# Supplementary Note: Antibody Fv Designs Against a DUF2750 Domain-Containing Protein

The target is a DUF2750 domain-containing protein from Chitinophaga, and the binder is an antibody Fv made of a VH and a VL chain. All structures and binding effects here are model predictions, so experiments may show something different.

Target sequence: MISEKEINALINQDANIRFEYTVKRIADFELVWVIEKAEKFILLGDNFGNYIFPIWPFKEFAEIFCVGEYADCRVSSIPLDEFLEVDIPHFREQGFKMSLFPLSTGKGGVVDIEMFLGVLGEELDKY

Starting design: VH: QVQLQQPGAELVKPGASVKLSCKASGYISITSAIHWVKQRPGRGLEWIGRIILGFGRAKYNEKFKSKATLTVDKPSSTAYMQLSSLTSEDSAVYYCARFEFGPTISISYWGQGTTLTVSS VL: QAVVTQESALTTSPGETVTLTCRSSTGSERGRYYFNWVQEKPDHLFTGLIGGGTNRIPGVPARFSGSLIGDKAALTITGAQTEDEAIYFCALYYSSQWVFGGGTKLTVL

Predicted complex (target, then binder):
Amino acid sequence: MISEKEINALINQDANIRFEYTVKRIADFELVWVIEKAEKFILLGDNFGNYIFPIWPFKEFAEIFCVGEYADCRVSSIPLDEFLEVDIPHFREQGFKMSLFPLSTGKGGVVDIEMFLGVLGEELDKY
Amino acid sequence: QVQLQQPGAELVKPGASVKLSCKASGYISITSAIHWVKQRPGRGLEWIGRIILGFGRAKYNEKFKSKATLTVDKPSSTAYMQLSSLTSEDSAVYYCARFEFGPTISISYWGQGTTLTVSS
Amino acid sequence: QAVVTQESALTTSPGETVTLTCRSSTGSERGRYYFNWVQEKPDHLFTGLIGGGTNRIPGVPARFSGSLIGDKAALTITGAQTEDEAIYFCALYYSSQWVFGGGTKLTVL
Repeated sequence: MISEKEINALINQDANIRFEYTVKRIADFELVWVIEKAEKFILLGDNFGNYIFPIWPFKEFAEIFCVGEYADCRVSSIPLDEFLEVDIPHFREQGFKMSLFPLSTGKGGVVDIEMFLGVLGEELDKY
Repeated sequence: QVQLQQPGAELVKPGASVKLSCKASGYISITSAIHWVKQRPGRGLEWIGRIILGFGRAKYNEKFKSKATLTVDKPSSTAYMQLSSLTSEDSAVYYCARFEFGPTISISYWGQGTTLTVSS
Repeated sequence: QAVVTQESALTTSPGETVTLTCRSSTGSERGRYYFNWVQEKPDHLFTGLIGGGTNRIPGVPARFSGSLIGDKAALTITGAQTEDEAIYFCALYYSSQWVFGGGTKLTVL
């Protein structure tokens, strides 16, 4: 369980720091946290027509995102290996981008799937 | 075009170990997985497990956890399955396959199988 | 663990429509739950036909179609041909693993 102090420290960090934190936690705990509505994954959009798949390192951070238009979303987890084998090929085929640890304020970095996979692979090799 | 190459046959003695190979060629992503399937006459097909090629990460059917060990040689895109403590129950055809997922298409490519005979 | 059940054998004639069925002992649950169909022809020749329950794999003849009804999957061959004589396996992806049915031997006379 993450303390309120750690939560507040992370949500106030820059997107790059939240990205690195997310990769490390996903590699360590081997879970990816996501949000759903009506048994469908929620995607974010940008002003260029891209669809963006958001993920979080812990349940609590995904719950913090679920306000406003996302207040009725459910938080769930995907085992890392299933995410890689099943979800990534789907996202690649659809041309989705990714965001790691986005905030409800709309602030968050957007990355290509291949960049995420590369950084995750480097982190996984440490173990 | 994806191809999976397997040796055709292996003959081994009870109690030994064997290492079966599956060389993947064609389009391969780092999240591509090689799955292993056992076929015995009258028993249908049994999923043994899979290994994600770019990460070397394996998942096993619980029934086979103590029998099979999956590894990969990443540079050659060659997956291996080692079967240990062989008995006559391990005599079967063993396939490797690529099961890929997508939003509209699930694709499966199969090797031609390796016939394993465990005999004294 | 899930059990996937198929007819052991079916017989049809050229030009006829035949439907093979596949049932899981577990219903659809939270998480991923997909049926696939695979054809085995003589000399261990396996060919994927249908993925995700309904999606025809590229290169598979249009006479093959997949459908889903609850915890059942169906493979329909509309206008069966003599070369369709084969064993057809249903595969279920569930709980991060695959479970195969026993296979249906289709005879085309």

Residues are numbered sequentially along each chain as shown, not by an antibody numbering scheme.

The starting design sits on two helical stretches of the target, one around D81 to I88 and the other around L117 to L124. The surface is both greasy and acidic. VH I30, T31 and F55 lie against the hydrophobic part, formed by target L84, I88, L117, G121 and L124. VH R50 and R57 form salt bridges with target acids, R50 with D81 and E85, and R57 with E30 and D81. VH H35 H-bonds to E85, and VH F101 rests on E85 and V86. On the other chain, VL R32 bridges E82 and D87, while VL Y93 and S96 H-bond to E82. This design is the first parent.

## 1. VH I30V, T31N, A33L and R57Y

Three of these replacements are in CDR-H1. In the parent, I30 touches target L117, T31 sits among L84, I88 and L117, and A33 lies against E85. The fourth, R57Y in CDR-H2, removes the arginine that bridges E30 and D81.

If this design is tested, it is predicted to come out far behind the parent, which is kept. The model gives no reliable placement, so new contacts cannot be read. Losing the positive charge of R57 beside two acids is one likely cost, though four changes are mixed here.

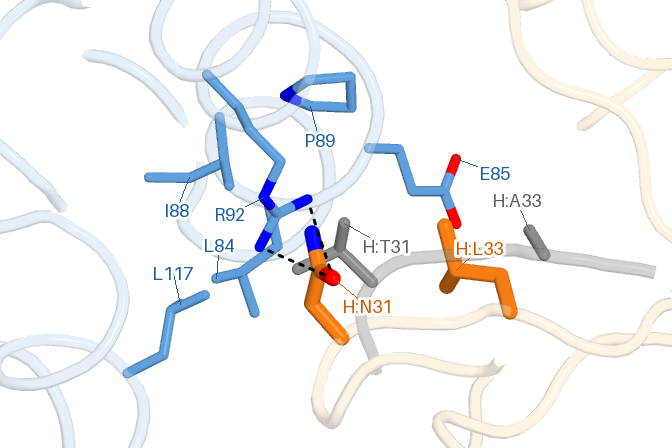
Close-up of VH T31N and A33L with target L84, E85, I88, P89, R92 and L117; old side chains are gray, new ones orange and target residues blue. Dashes in these pictures mark polar contacts in a single prediction; the description keeps to bonds found in a majority of the models.

## 2. VH T31W and F101R, VL R32S

T31W puts a large aromatic ring where threonine meets L84, I88 and L117. F101R, in CDR-H3, trades a ring resting on E85 and V86 for a charged chain. R32S, in CDR-L1, shortens the arginine that bridges E82 and D87.

The variant shows strongly reduced predicted binding to the target, and the parent stands. Its pose is too uncertain to interpret. The loss of R32's charge opposite two acids probably contributes, but the three effects cannot be separated.

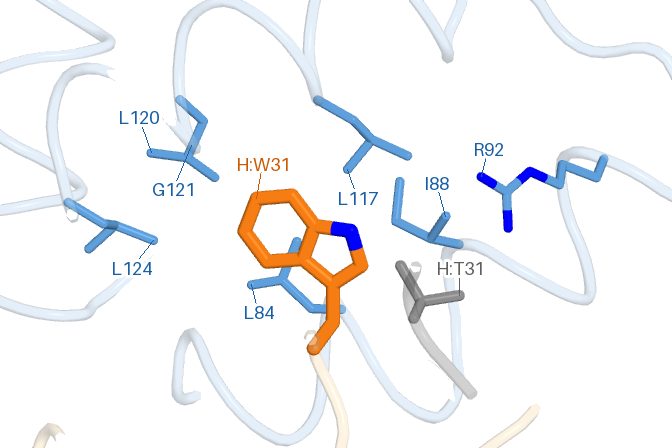
Close-up of VH T31W with target L84, I88, R92, L117, L120, G121 and L124.

## 3. VL R32P and Y93F

Both replacements are in VL. R32P removes the salt bridges to E82 and D87, along with contacts to F41 and V86. Y93F, in CDR-L3, keeps the ring but drops the hydroxyl group from a residue that H-bonds to E82.

Our model suggests that this pair severely hinders recognition of the target, so the parent is unchanged. P32 no longer holds any steady contact, while F93 lies against E82 and V86. Nearby, VL R30 picks up salt bridges with E82 and D87, and VL Y34 reaches V86. These gains apparently do not make up for what is lost, perhaps because proline cannot supply R32's charge.

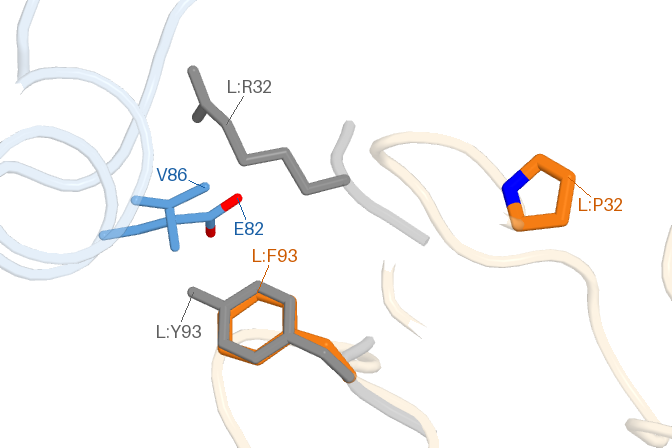
Close-up of VL R32P and Y93F with target E82 and V86, the old binder laid onto the new pose.

## 4. VH S29T, R57N and F99Y

S29 and F99 are peripheral in the parent, only just reaching target R92 and E85 respectively. R57 is central, bridging E30 and D81 and lying along L124. R57N keeps a polar group there but is shorter and uncharged.

For this variant, predicted affinity for the target relative to the parent falls steeply, and the parent is retained. No trustworthy pose emerges. The missing charge at position 57 is a plausible cause, though the other two replacements are not ruled out.

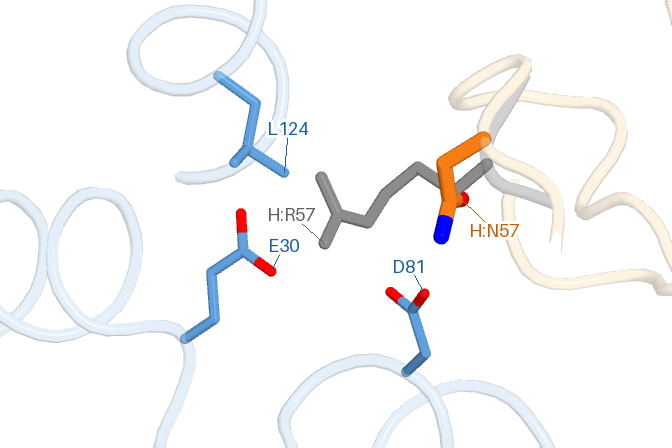
Close-up of VH R57N with target E30, D81 and L124, the variant laid onto the earlier design's pose.

## 5. VH A58T and VL S28A

Neither old residue has a steady contact with the target. A58T, in CDR-H2, adds a small polar side chain, and S28A, in CDR-L1, removes a hydroxyl group.

If tested, this design is predicted to come out ahead of the parent. It becomes the new parent, carrying both replacements. T58 and A28 still do not touch the target, but contacts shift elsewhere: VH S29 H-bonds to R92, VH R50 lies closer against D81, and VL Y34 meets V86. In exchange, the R50 bridge to E85, the contact of VL R32 with V86 and the H-bond of VL S96 to E82 disappear. These mixed changes do not clearly explain the gain.

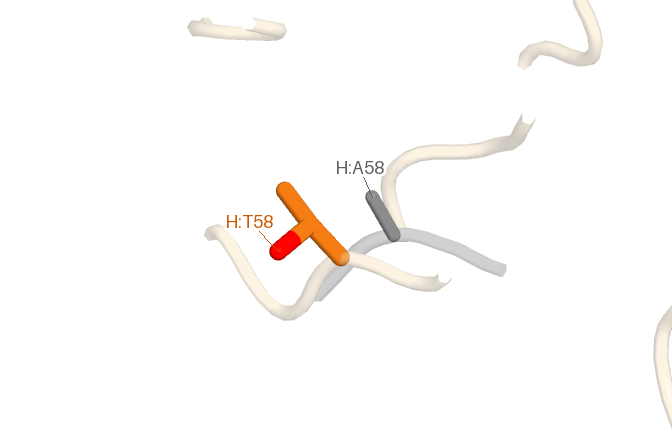
Close-up of VH A58T, with no target residue close enough to be drawn.

## 6. VH T31I and R57D

In the current parent, the side chain of T31 H-bonds to the backbone of target L84 while also touching I88 and L117. T31I keeps a similar size but cannot make that H-bond. R57D reverses the charge of the residue that bridges E30 and D81.

The variant shows greatly reduced modelled binding to the target, and the parent remains in place. The new side chains cannot be placed with confidence. Aspartate facing E30 and D81 would be expected to repel them, which may account for much of the drop.

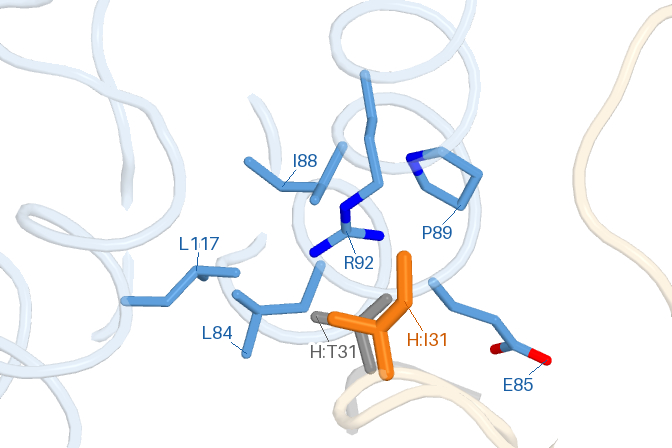
Close-up of VH T31I with target L84, E85, I88, P89, R92 and L117, the variant laid onto the earlier design's pose.

## 7. VH F99A, VL R30K and Y34W

F99 has no steady target contact in this parent. The side chain of VL R30 H-bonds to the backbone of target S77 and lies against I78 and P79, and VL Y34 touches V86. R30K preserves the charge, and Y34W enlarges the ring.

Our model suggests that this set does not noticeably affect recognition of the target, and the parent is kept. K30 loses its contacts, and W34 only grazes E82 and V86. VH F101 moves from V86 toward P89, VH P103 leaves E93, and VH I105 gains contact with E85 and V86. The losses and gains may roughly cancel.

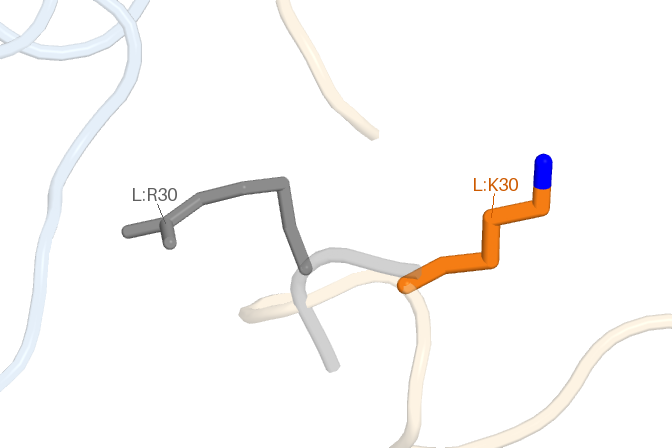
Close-up of VL R30K with the old binder laid onto the new pose, no target residue being close enough to be drawn.

## 8. VH H35Y and VL R32N

H35 H-bonds to target E85 from CDR-H1, and H35Y offers a larger side chain that can also H-bond. R32N replaces the arginine bridging E82 and D87 with a shorter, neutral residue.

For this variant, predicted affinity for the target relative to the parent falls sharply, so neither replacement is carried forward. Y35 keeps the H-bond to E85 and adds contact with it, whereas N32 has no steady contact. The lost salt bridges are the likelier cause, though Y35 may strain its surroundings in ways the contacts do not show.

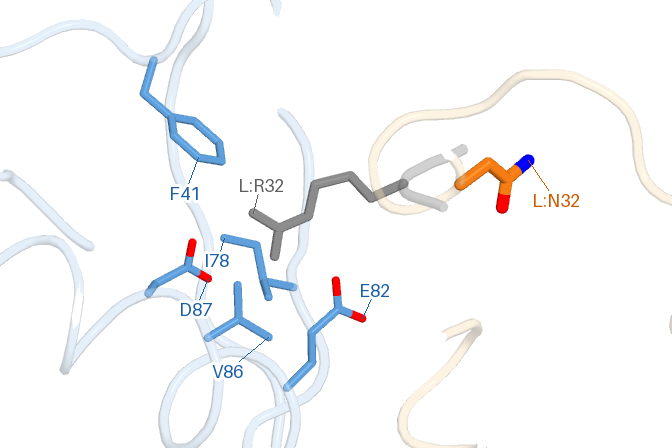
Close-up of VL R32N with target F41, I78, E82, V86 and D87.

## 9. VH T31Y and R50N, VL R30W and R32V

T31Y enlarges the residue beside L84, I88 and L117. R50N removes the salt bridge to D81, R30W gives up the H-bond to the backbone of S77, and R32V removes the bridges to E82 and D87.

If tested, this design is predicted to come out far behind the parent, which stays as it was. No dependable pose is available. Three positive charges vanish from an interface facing an acidic surface, a probable handicap whatever the effect of Y31.

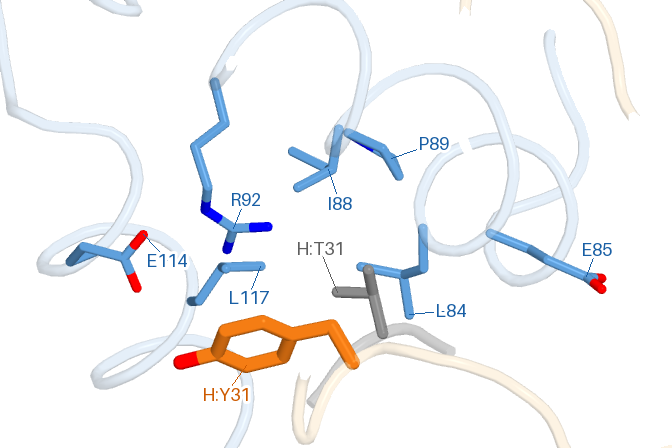
Close-up of VH T31Y with target L84, E85, I88, P89, R92, E114 and L117, the variant laid onto the earlier design's pose.

## 10. VH T31R and F101D

T31R places a long, charged side chain where threonine meets L84, I88 and L117. F101D swaps the ring resting on E85 and V86 for a small acid.

The variant shows severely reduced predicted binding to the target, and the parent is not replaced. The binding arrangement is left unresolved. A negative charge next to E85 is probably unfavorable, but T31R could matter as much.

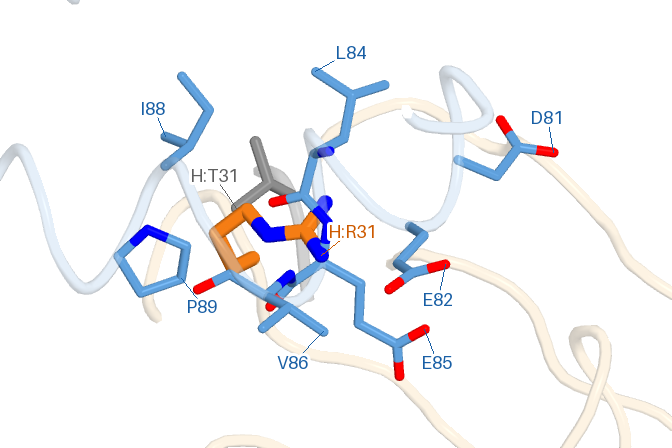
Close-up of VH T31R with target D81, E82, L84, E85, V86, I88 and P89, the variant laid onto the earlier design's pose.

## 11. VH Y27V and F99W, VL R32W and S95I

Three of these positions matter little in the parent: Y27 is marginal to R92, S95 is marginal to E82, and F99 has no steady contact. R32W is different, replacing the arginine that bridges E82 and D87 with a neutral aromatic.

Our model suggests that this combination strongly hinders recognition of the target, leaving the parent unchanged. Its contacts cannot be assigned. Tryptophan cannot replace the salt bridges of R32, which may be the main loss.

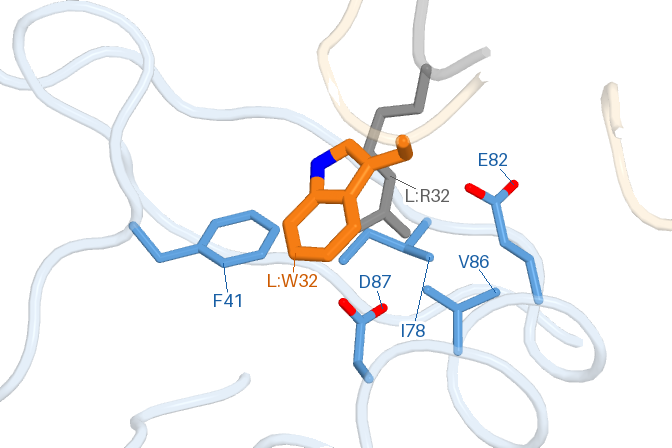
Close-up of VL R32W with target F41, I78, E82, V86 and D87, the variant laid onto the earlier design's pose.

## 12. VH I52K and VL Y93I

I52, in CDR-H2, lies against target D81, and I52K adds a positive charge there. Y93 H-bonds to E85 and rests on E85 and V86, and Y93I gives up both the hydroxyl group and the ring.

For this variant, predicted affinity for the target relative to the parent falls by a large margin, and the parent holds. The pose is not reliable enough to show new contacts. Since lysine near an acid might be expected to help, charge does not explain the drop; losing the aromatic ring at VL position 93 may.

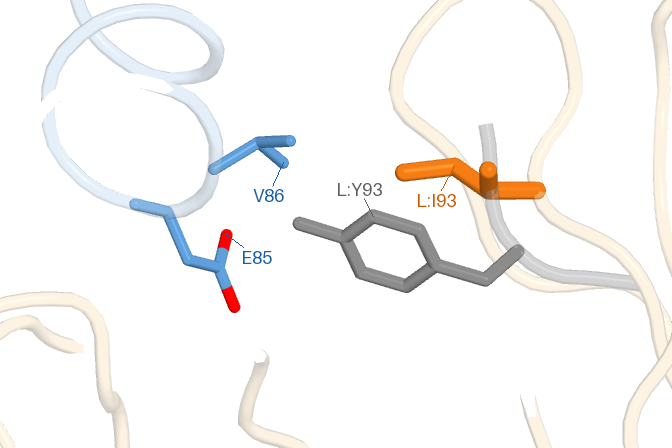
Close-up of VL Y93I with target E85 and V86, the variant laid onto the earlier design's pose.

## 13. VH F55M and VL R32K

F55 lies in the hydrophobic area formed by L84, G121 and L124. F55M stays greasy but loses the ring. R32K keeps the positive charge that faces E82 and D87, on a different side chain.

If tested, this design is predicted to come out far behind the parent, which is retained. Neither new residue can be placed securely. Methionine may fill the greasy surface less well than phenylalanine, but lysine's share of the loss is unknown.

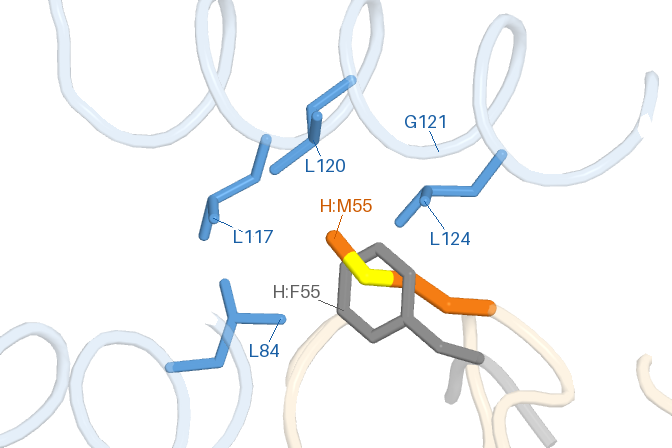
Close-up of VH F55M with target L84, L117, L120, G121 and L124.

## 14. VH I30A, VL G31P, Y33Q and Y93W

I30A trims the side chain that touches L117. G31 and Y33, both in CDR-L1, have no steady target contact. Y93W gives up the tyrosine H-bond to E85 for a larger aromatic ring.

The variant shows improved predicted binding to the target and becomes the new parent with all four replacements. A30 loses the contact with L117, while P31 and Q33 still make none. W93 lies against E82 and V86, VH R50 regains its salt bridge with E85, and VH I52 now touches E85 too. The larger ring may suit V86, but its effect is not isolated.

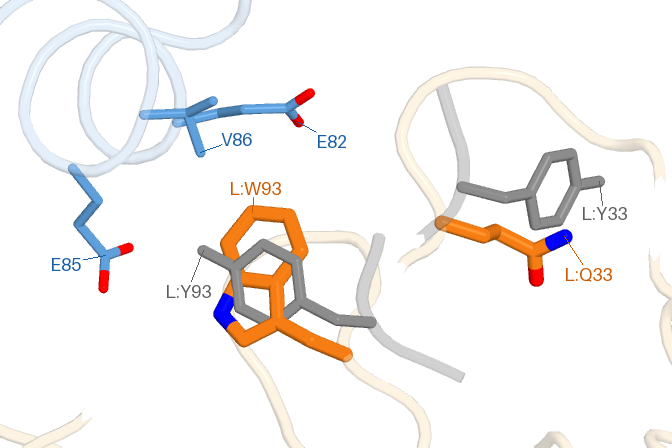
Close-up of VL Y93W and Y33Q with target E82, E85 and V86.

## 15. VH S108T, VL E29G and W98L

None of the three old residues has a steady contact with the target. S108T adds a methyl group in CDR-H3, E29G removes a negative charge from CDR-L1, and W98L shrinks an aromatic side chain in CDR-L3.

Our model suggests that this set enhances recognition of the target, and all three replacements pass into the new parent. The new residues remain out of contact. Elsewhere, framework residue VH K74 forms a salt bridge with D125, while VH P103 loses E93. The new bridge may help, though the contacts do not show how these replacements would produce it.

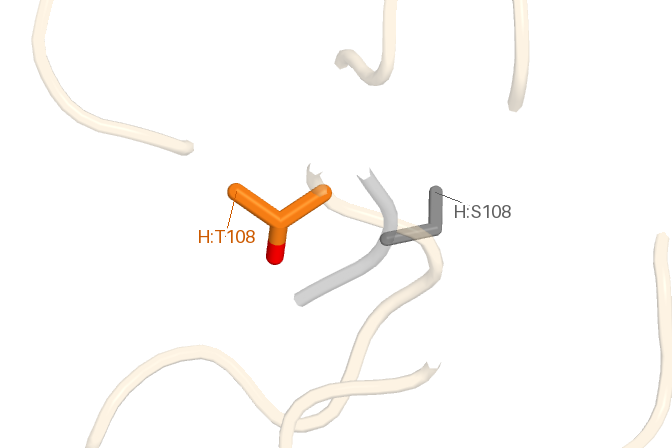
Close-up of VH S108T, with no target residue close enough to be drawn.

## 16. VH R50K and VL S96K

R50 bridges D81 and E85, and R50K keeps the charge on a different side chain. S96, in CDR-L3, H-bonds to E85, and S96K replaces it with a long, charged residue.

For this variant, predicted affinity for the target relative to the parent falls far, and the parent is kept. K50 preserves both salt bridges, but K96 turns to P79 and loses the H-bond to E85. VH R57 also loses its bridge to D81 and VH I52 its contact with E85, while VH H35 gains an H-bond to E85. The loss of R57's bridge may contribute, but the contacts do not fully explain so large a drop.

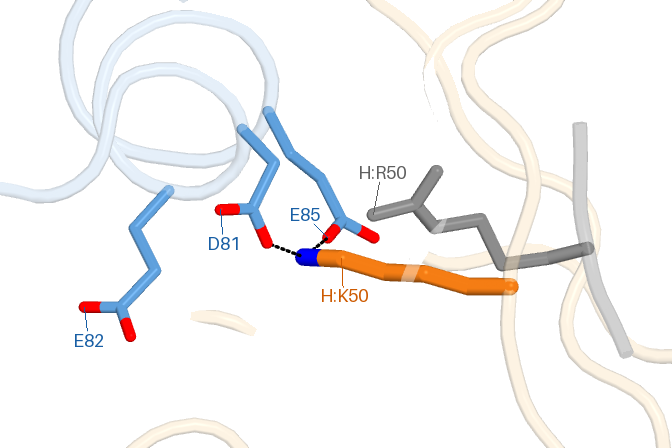
Close-up of VH R50K with target D81, E82 and E85.

## The best design and what this target wants

The best design overall is design 15, predicted to be far better than the starting one. It carries VH I30A, A58T and S108T, with VL S28A, E29G, G31P, Y33Q, Y93W and W98L.

Final design: VH: QVQLQQPGAELVKPGASVKLSCKASGYISATSAIHWVKQRPGRGLEWIGRIILGFGRTKYNEKFKSKATLTVDKPSSTAYMQLSSLTSEDSAVYYCARFEFGPTISITYWGQGTTLTVSS VL: QAVVTQESALTTSPGETVTLTCRSSTGAGRPRQYFNWVQEKPDHLFTGLIGGGTNRIPGVPARFSGSLIGDKAALTITGAQTEDEAIYFCALWYSSQLVFGGGTKLTVL

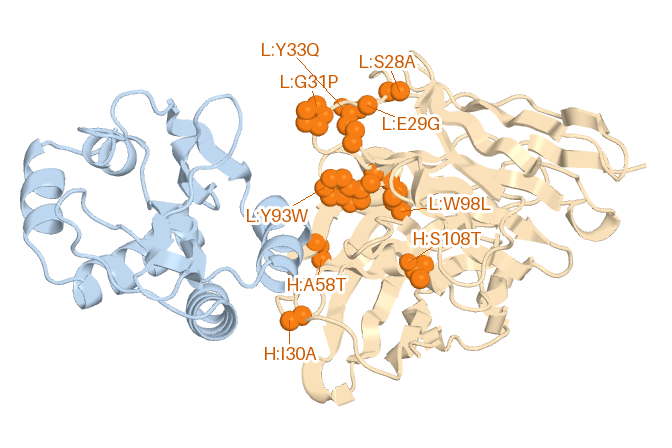
The whole final complex, with the target in pale blue, the binder in pale orange and the side chains that differ from the start as orange spheres.

The predictions favor a binder that matches a greasy surface edged with acids. Positive charge carries much of the interface: VH R50 faces D81 and E85, VH R57 faces E30 and D81, and VL R32 faces D87. Every design that replaces any of these arginines is predicted to be far worse. That includes lysine at VH 50 and VL 32, so charge alone may not be enough, but each was tried alongside other changes.

VH T31 is best left as a small residue that can H-bond to the backbone of L84 while touching I88 and L117. Asparagine, tryptophan, isoleucine, tyrosine and arginine all appear in designs that fall far behind, though never alone. Aromatic rings are favored at VH F55, against L84, L117, G121 and L124, and at VH F101, against E85, V86 and P89. Charged replacements at F101 are best avoided.

At VL 93, tryptophan against V86 belongs to an improved design, whereas phenylalanine and isoleucine occur only in poor ones, alongside other risky changes. VL S96 is best kept small and polar near E85. VH position 30 looks more forgiving, since alanine is part of a better design.

Finally, the gains come largely from sets of changes at positions that do not touch the target. The predictions therefore favor keeping the central contacts and exploring the residues around them, without assuming that any single replacement in a successful set is responsible.